Researcher: The target is a surface-adhesin protein E-like domain-containing protein from Cyanobacteriota.

Target sequence: MTATRKALYGFLVFFALTLSACAQTTSTPEASGEWIPVGETKDKNIISIDTGKYSKKDKTATVWVRVDYTTQSKPTVNAIQFYGKFDCDRETYQIERKMQLGLQGETLHDEIIKMESQKPPSDSTEGVVLERVCFENKAGNRF

Starting minibinder: MSEEEQKRREELLEENRKFKKATNRFLYKIRTFLEEQLAAGDKKAAKQLEKIDEIYDQSAEIFDQIDAFLLSLINQN

A model of the two together, with the target as the first chain:
Amino acid sequence: MTATRKALYGFLVFFALTLSACAQTTSTPEASGEWIPVGETKDKNIISIDTGKYSKKDKTATVWVRVDYTTQSKPTVNAIQFYGKFDCDRETYQIERKMQLGLQGETLHDEIIKMESQKPPSDSTEGVVLERVCFENKAGNRF
Amino acid sequence: MSEEEQKRREELLEENRKFKKATNRFLYKIRTFLEEQLAAGDKKAAKQLEKIDEIYDQSAEIFDQIDAFLLSLINQN
Repeated sequence: MTATRKALYGFLVFFALTLSACAQTTSTPEASGEWIPVGETKDKNIISIDTGKYSKKDKTATVWVRVDYTTQSKPTVNAIQFYGKFDCDRETYQIERKMQLGLQGETLHDEIIKMESQKPPSDSTEGVVLERVCFENKAGNRF
Repeated sequence: MSEEEQKRREELLEENRKFKKATNRFLYKIRTFLEEQLAAGDKKAAKQLEKIDEIYDQSAEIFDQIDAFLLSLINQN
């Protein structure tokens, strides 16, 4: 009876940990669609951020980033979106989720990404966003 | 306008944008220091944070004006 109860607790703990890991596959918020433009890539693609799901706490900003392609060599992908975590003190970023959007806005690819923090080149998409969310102080609560 | 003159105007624009980025990072460091003073109980830090945010806004306005002026030089004959 006691040994059976201990084995049951072991299984329950294992199941709970497994279920928690599965539940965490959707930890990033969905984009709100409140996009504002913040810059362009070297290729003139439009960089926007989602102000409806923007958060900044303890010098860390989290935000959805959208890049709309203005020149298409392959017209099957119209835009990408990624959920970025930006460390303002270290000037680094991590991408936690990345999506590819088709011509009708349909999701073609949606991937959770695990990567180490990196310093972005200043003229990259991530560098433009880092500058905007960390160092460009717009008066009040506005971007 | 000569190709050399156009290149110099574009270089000035790039230098201004680099200076803006450096200025913003310096203002960020000052603001971070004042936030630490506030957390440590310095009663004057709250008013000083209001002042640095005003300086931040004034700096952004000046850099926007310089950028717009330099762009006008690049885009005019």

Modeller: All structures and binding outcomes here are computed, not measured.

Researcher: Rank the binder mutant N24S, E35M, D53S against its parent, the starting design. Which binds more strongly?

Modeller: The parent is predicted to bind far more strongly. In its first helix, N24 rests against target F135 and E35 forms a salt bridge with target K59, while D53 in the second helix grazes target N137. Methionine cannot keep that charge pairing, a plausible cost, but the mutant has no reliable pose to show which change matters.

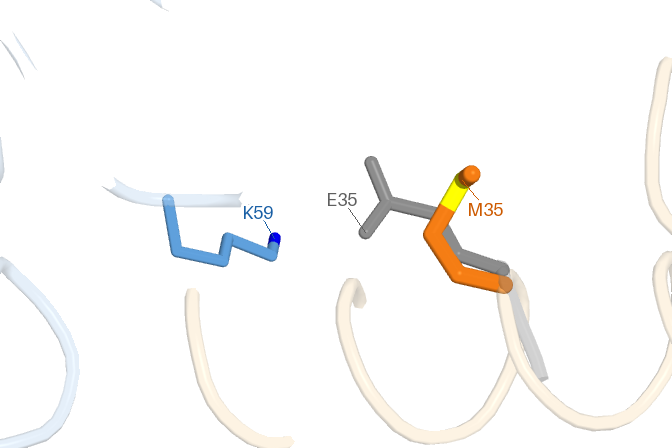
E35M near target K59, with the mutant laid onto the parent's pose; old side chains are gray, new ones orange and target residues blue. The close-ups each come from a single predicted structure, whose polar contacts are dashed; the text counts only contacts that most of the models share.

Researcher: Would E35W, D53G and Y56N hurt the binder's grip?

Modeller: Yes, predicted binding weakens greatly, and the mutant cannot be placed with confidence. The parent's Y56, in the second helix, hydrogen-bonds to the backbone of target F135 and lies against target N137. Asparagine probably lacks that reach, tryptophan has no charge for target K59, and glycine tends to loosen a helix.

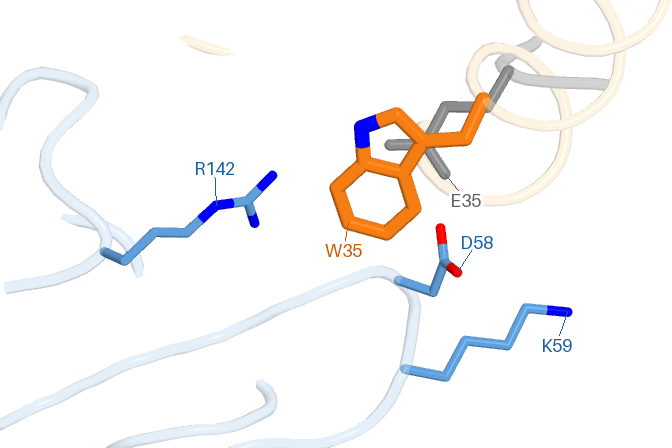
E35W with target D58, K59 and R142.

Researcher: Can N24D, R25K and Y28F be regarded as beneficial?

Modeller: No, they are predicted to be highly detrimental, with no dependable pose. In the parent's first helix, R25 forms salt bridges with target E91 and E131 and touches F135. Y28 nestles against target K59, C88 and F135 and hydrogen-bonds to D89. Lysine may span the glutamates less well than arginine's broad tip, phenylalanine lacks the hydroxyl, and aspartate brings negative charge toward an acidic patch.

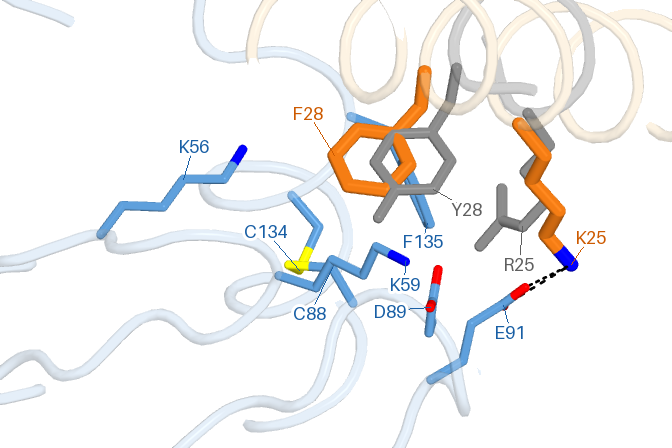
Y28F and R25K with target residues including K59, D89, E91 and F135.

Researcher: Is the binder worse than the parent after K21M, N24A and D57V?

Modeller: Yes, it is expected to bind much worse. The parent's K21 lies along target E131, N24 meets target F135, and D57 just brushes target N137 and A139. Trading these polar side chains for nonpolar ones may sacrifice useful electrostatics, though the new pose is too uncertain to tell.

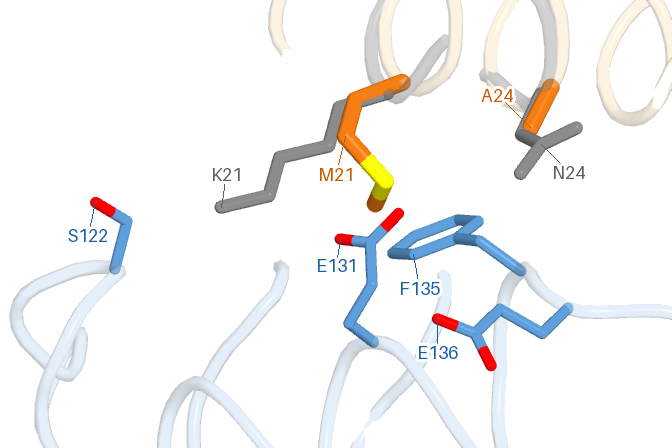
K21M and N24A laid onto the parent's pose, with target S122, E131, F135 and E136.

Researcher: Which way does affinity move with E15A, T23V and I66T?

Modeller: Upward, by prediction, so this mutant becomes the parent. Positions 15 and 23 in the first helix and 66 in the second make no lasting contact with the target, before or after. Elsewhere, binder D57 gains a salt bridge with target K138. The mutations may adjust how the helices sit, but the contacts do not show how, or which is responsible.

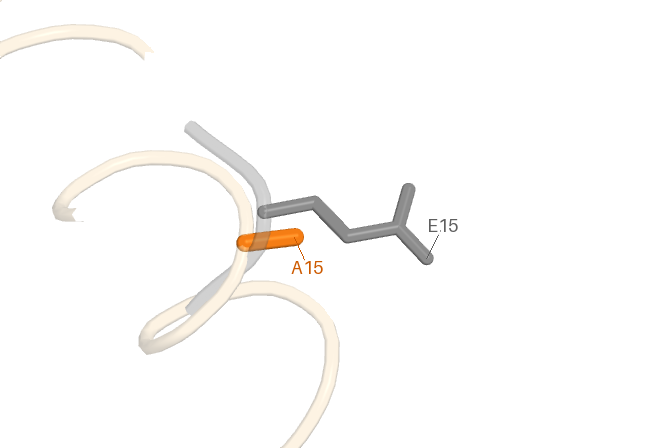
E15A, with no target residue close enough to draw.

Researcher: Is the effect of K18E, Q48R and A60S positive, negative or null?

Modeller: About null in the prediction, so the parent stays. None of the old side chains holds the target steadily. Now binder S60 hydrogen-bonds to target K138, E18 skims target S122, and R48 remains out of contact. Binder Y56 gains contact with target N137, but D57 loses its salt bridge to target K138. The gains and the loss may cancel.

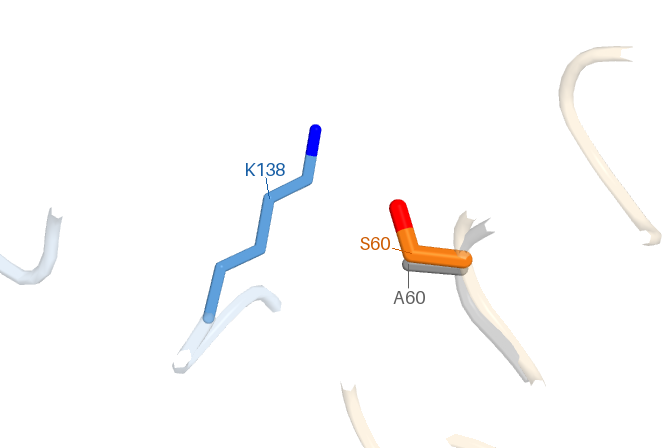
A60S with target K138.

Researcher: Which binds more strongly, the mutant N24W, T32E, D57N or the parent?

Modeller: The parent, by a wide predicted margin, and the mutant's placement is unresolved. Tryptophan may be too bulky where binder N24 meets target F135. Binder T32 hydrogen-bonds to target K59, and although glutamate could pair with a lysine, it is longer and might be repelled by target D89. Asparagine at 57 gives up the charge that pairs with target K138.

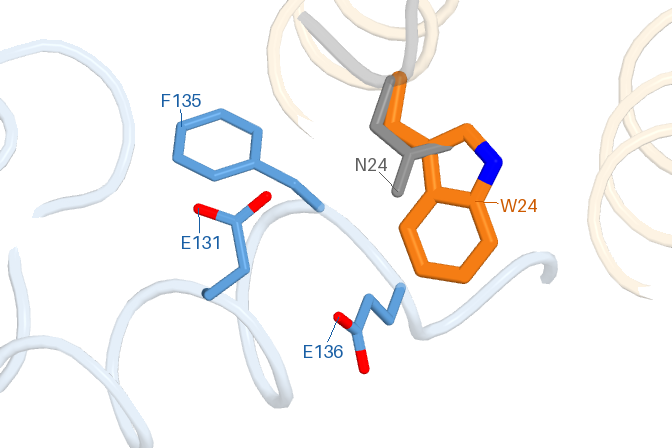
N24W laid onto the parent's pose, with target E131, F135 and E136.

Researcher: Would K20R, R25K and D53V weaken the grip?

Modeller: Yes, severely in the prediction, and no trustworthy pose emerges. The parent's K20 forms a salt bridge with target E136, R25 pairs with target E91 and E131, and D53 only grazes target K138. Both swaps between lysine and arginine keep their charge, so side-chain shape may matter here, although valine, a poor helix former, could also contribute.

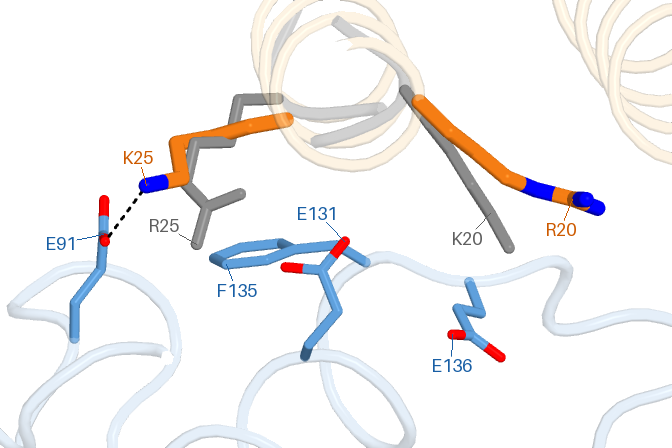
R25K and K20R with target E91, E131, F135 and E136.

Researcher: Are K20N, Y28F and D57Y beneficial for engaging the target?

Modeller: No, they are modelled as strongly detrimental. Binder F28 still sits against target K59, C88 and F135, but the hydrogen bond to D89 is gone. N20 loses the salt bridge to target E136, and Y57 exchanges the one to target K138 for a faint touch on N137. Keeping the ring contacts is apparently not enough when these polar links go together.

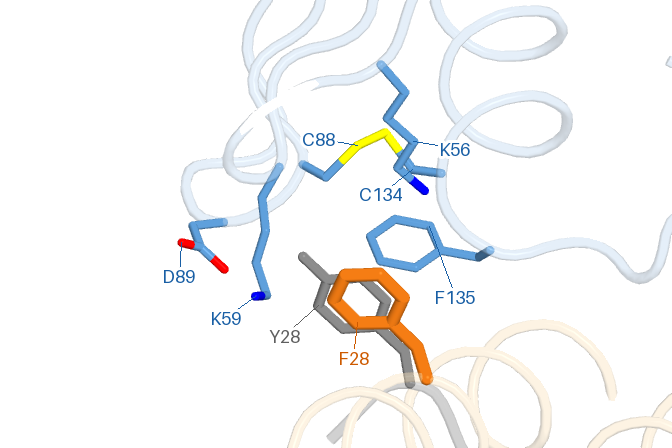
Y28F with target residues including K59, C88, D89 and F135.

Researcher: Does the binder do worse after L27F, Q37R and Q58G?

Modeller: No, it is predicted to bind better, and this mutant becomes the parent. Positions 27 and 37 in the first helix and 58 in the second have no steady target contact in either design. However, binder Y56 gains contact with target E136 and N137, including a hydrogen bond to the N137 backbone, while binder D57 loses its salt bridge to target K138. I infer that the second helix settles more favorably against this loop, though no single mutation can be credited.

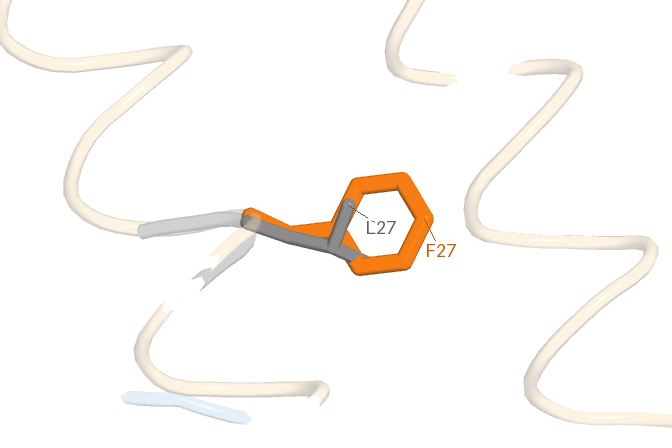
L27F, with no target residue near enough to show.

Researcher: Where does affinity go with T32Q, D53L and D57I?

Modeller: Sharply downward, as computed. In the current parent, D53 hydrogen-bonds to target N137 and D57 to the backbone of target A139. Leucine and isoleucine still touch those residues but cannot make the bonds. Binder Q32 bonds to target D89 instead of K59, which also loses its contact with binder Y28 and its salt bridge with binder E35. Binder N24 leaves target F135 for a hydrogen bond to E131. The new bonds seem poor compensation.

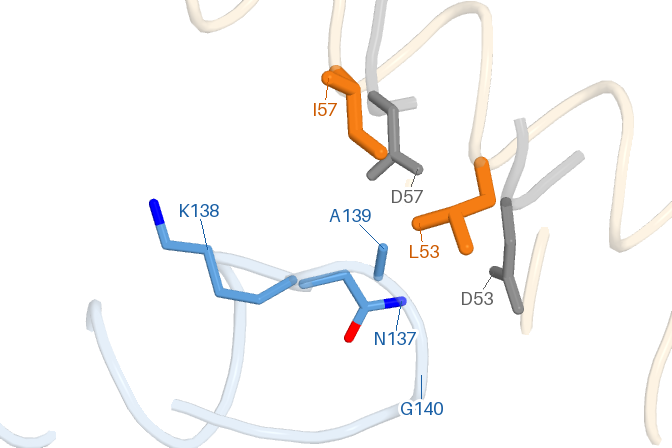
D57I and D53L with target N137, K138, A139 and G140.

Researcher: What is the effect of K21R, R25H and Y56L: positive, negative or null?

Modeller: The predicted effect is negative and large. Binder R21 keeps the contact with target E131. H25 still touches target F135, but offers only a hydrogen bond to E131 in place of the salt bridges to E91 and E131. L56 touches target N137 without the backbone bond or the contacts with E136 and K138. Binder D57 also releases target A139, and T32 fits less closely against target K59. Shorter side chains at 25 and 56 probably loosen both helices' hold.

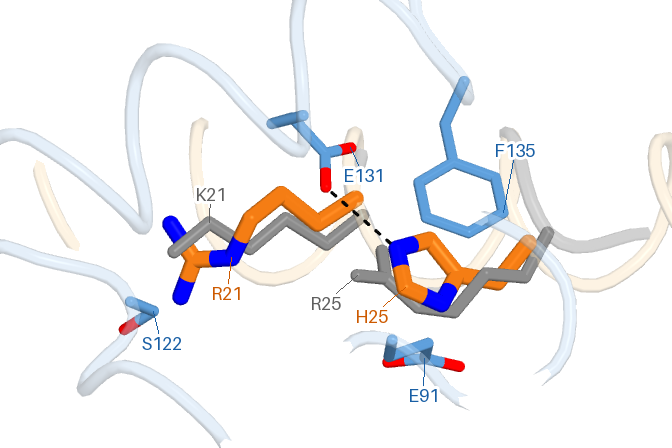
R25H and K21R with target E91, S122, E131 and F135.

Researcher: How does R31H, E35Q, D53S rank against the parent?

Modeller: The parent is predicted to bind more strongly, though the gap is smaller than for the previous mutant. Binder R31 only brushes target N137, whereas H31 leans on target F143. Neutral Q35 loses the salt bridge with target K59, S53 makes only a light touch in place of the hydrogen bond to target N137, and binder D57 lets go of target A139. Those losses seem to outweigh the new ring contact.

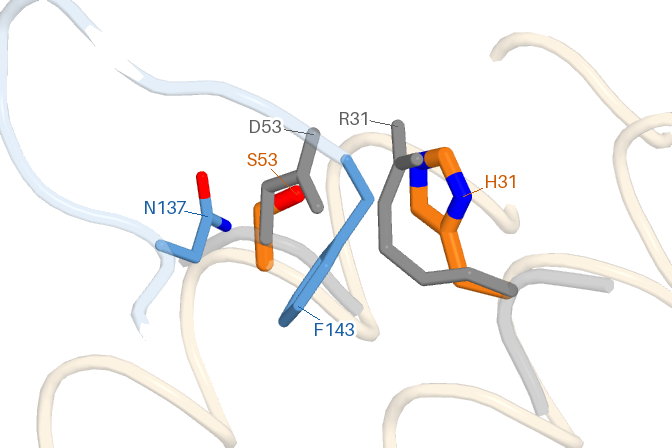
R31H and D53S with target N137 and F143.

Researcher: Would K21M, N24L and Y56W hurt binding?

Modeller: Yes, a large drop is predicted, with no credible pose. Methionine removes the positive charge beside target E131, and leucine replaces polar N24 beside target F135. Tryptophan stays aromatic, but its different shape and missing hydroxyl may not suit the space Y56 fills along target E136 to K138.

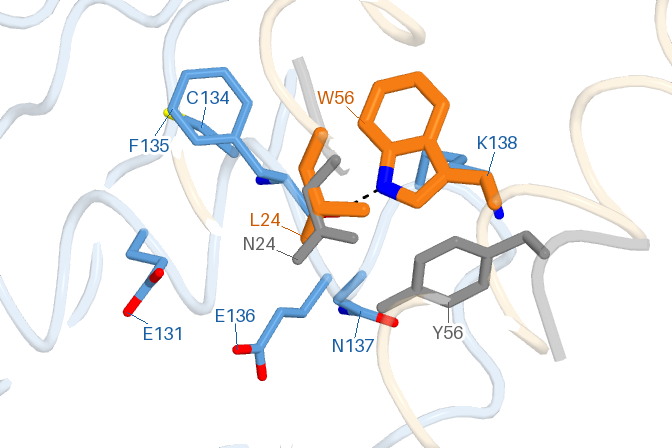
Y56W and N24L with target E131 and C134 through K138.

Researcher: Can N24G, Y28R and R31Q be counted as beneficial?

Modeller: No, the prediction makes them very detrimental and leaves the docking uncertain. Glycine removes the side chain touching target F135. Arginine at 28 might pair with target D89, but it loses the ring and brings a positive charge beside target K59. R31 has only a marginal contact to lose, so I suspect the other changes more.

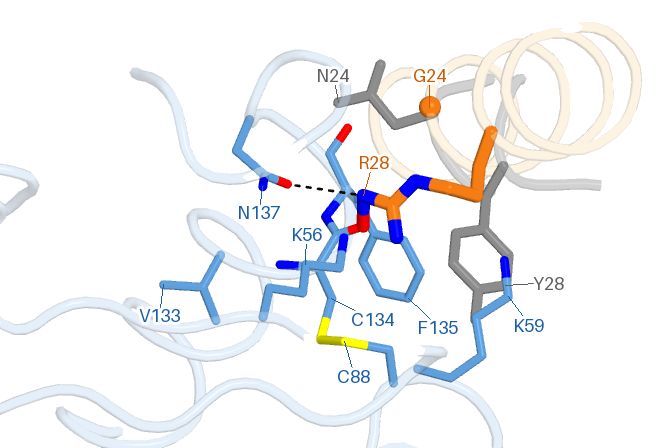
Y28R and N24G with target residues including K59, C88, C134 and F135.

Researcher: Is the mutant R25V, Y28V, D57W a worse binder than the parent?

Modeller: Yes, far worse by prediction, and its position on the target is unclear. The short valines are unlikely to cover target F135 as R25 and Y28 do, and cannot bond to target E91, E131 or D89. Tryptophan cannot reproduce the carboxylate's bond to the backbone of target A139.

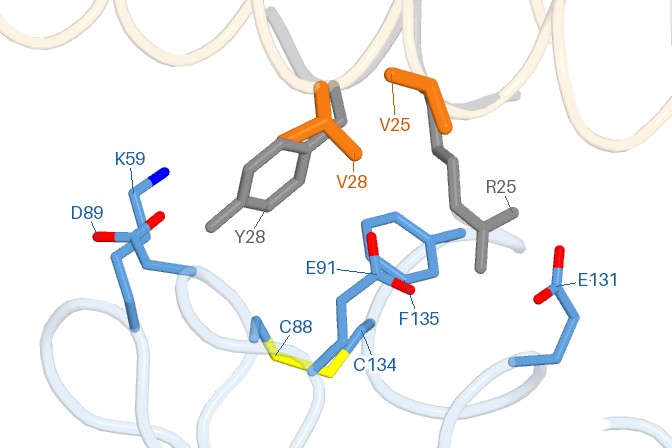
Y28V and R25V laid onto the parent's pose, with target residues including D89, E91, E131 and F135.

Researcher: In which direction do R25Y, T32E and Y56Q move affinity?

Modeller: Steeply downward in the prediction, without a convincing pose. Tyrosine at 25 could lie against target F135 but has no charge for the target's glutamates. Glutamate may be too long for T32's place beside target K59, and glutamine lacks the ring that Y56 lays along the target loop.

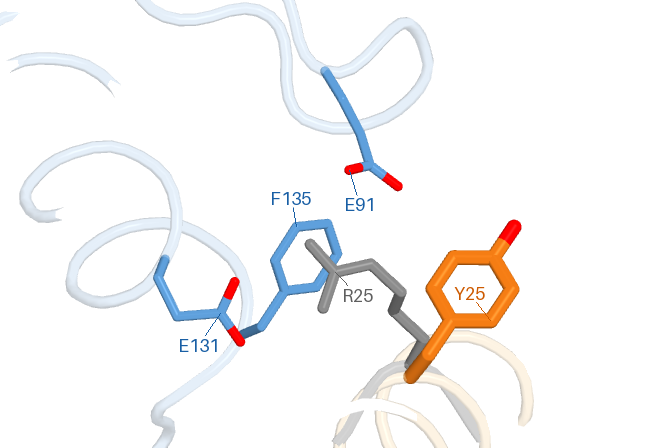
R25Y laid onto the parent's pose, with target E91, E131 and F135.

Researcher: Which design is best overall?

Modeller: The one carrying E15A, T23V and I66T together with L27F, Q37R and Q58G. It is predicted to bind far better than the start, with a confidently modelled interface.

Final sequence: MSEEEQKRREELLEANRKFKKAVNRFFYKIRTFLEERLAAGDKKAAKQLEKIDEIYDGSAEIFDQTDAFLLSLINQN

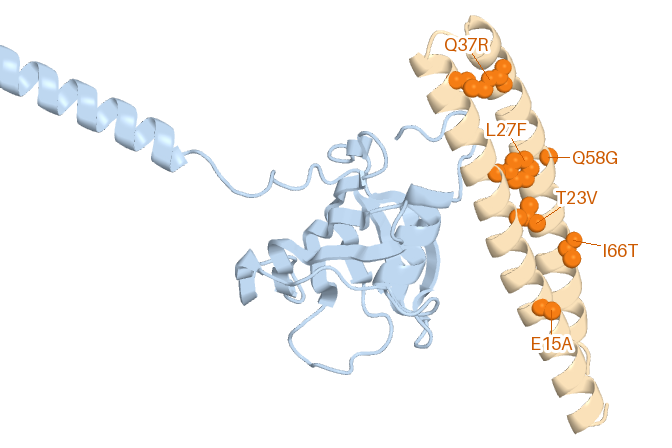
The final complex, with the target pale blue, the binder pale orange and side chains that differ from the start as orange spheres.

Researcher: What does this target want from a binder?

Modeller: On the binder's first helix, the predictions favor arginine at 25 to pair with target E91 and E131, and tyrosine at 28 to cover target C88 and F135 while bonding to D89. Around these, they favor K21 beside target E131, a compact N24 against target F135, and a small hydroxyl at 32 and an acid at 35 for target K59. On the second helix, they favor tyrosine at 56 along the target's E136 to K138 loop, flanked by aspartates at 53 and 57 that bond to target N137 and the A139 backbone.

They disfavor replacing these polar contacts with nonpolar ones, and even mutants with conservative swaps such as R25K or Y28F fare badly. Because mutations always come in groups, each preference is an inference. The predicted gains come from keeping the contact residues and changing positions that do not themselves hold the target.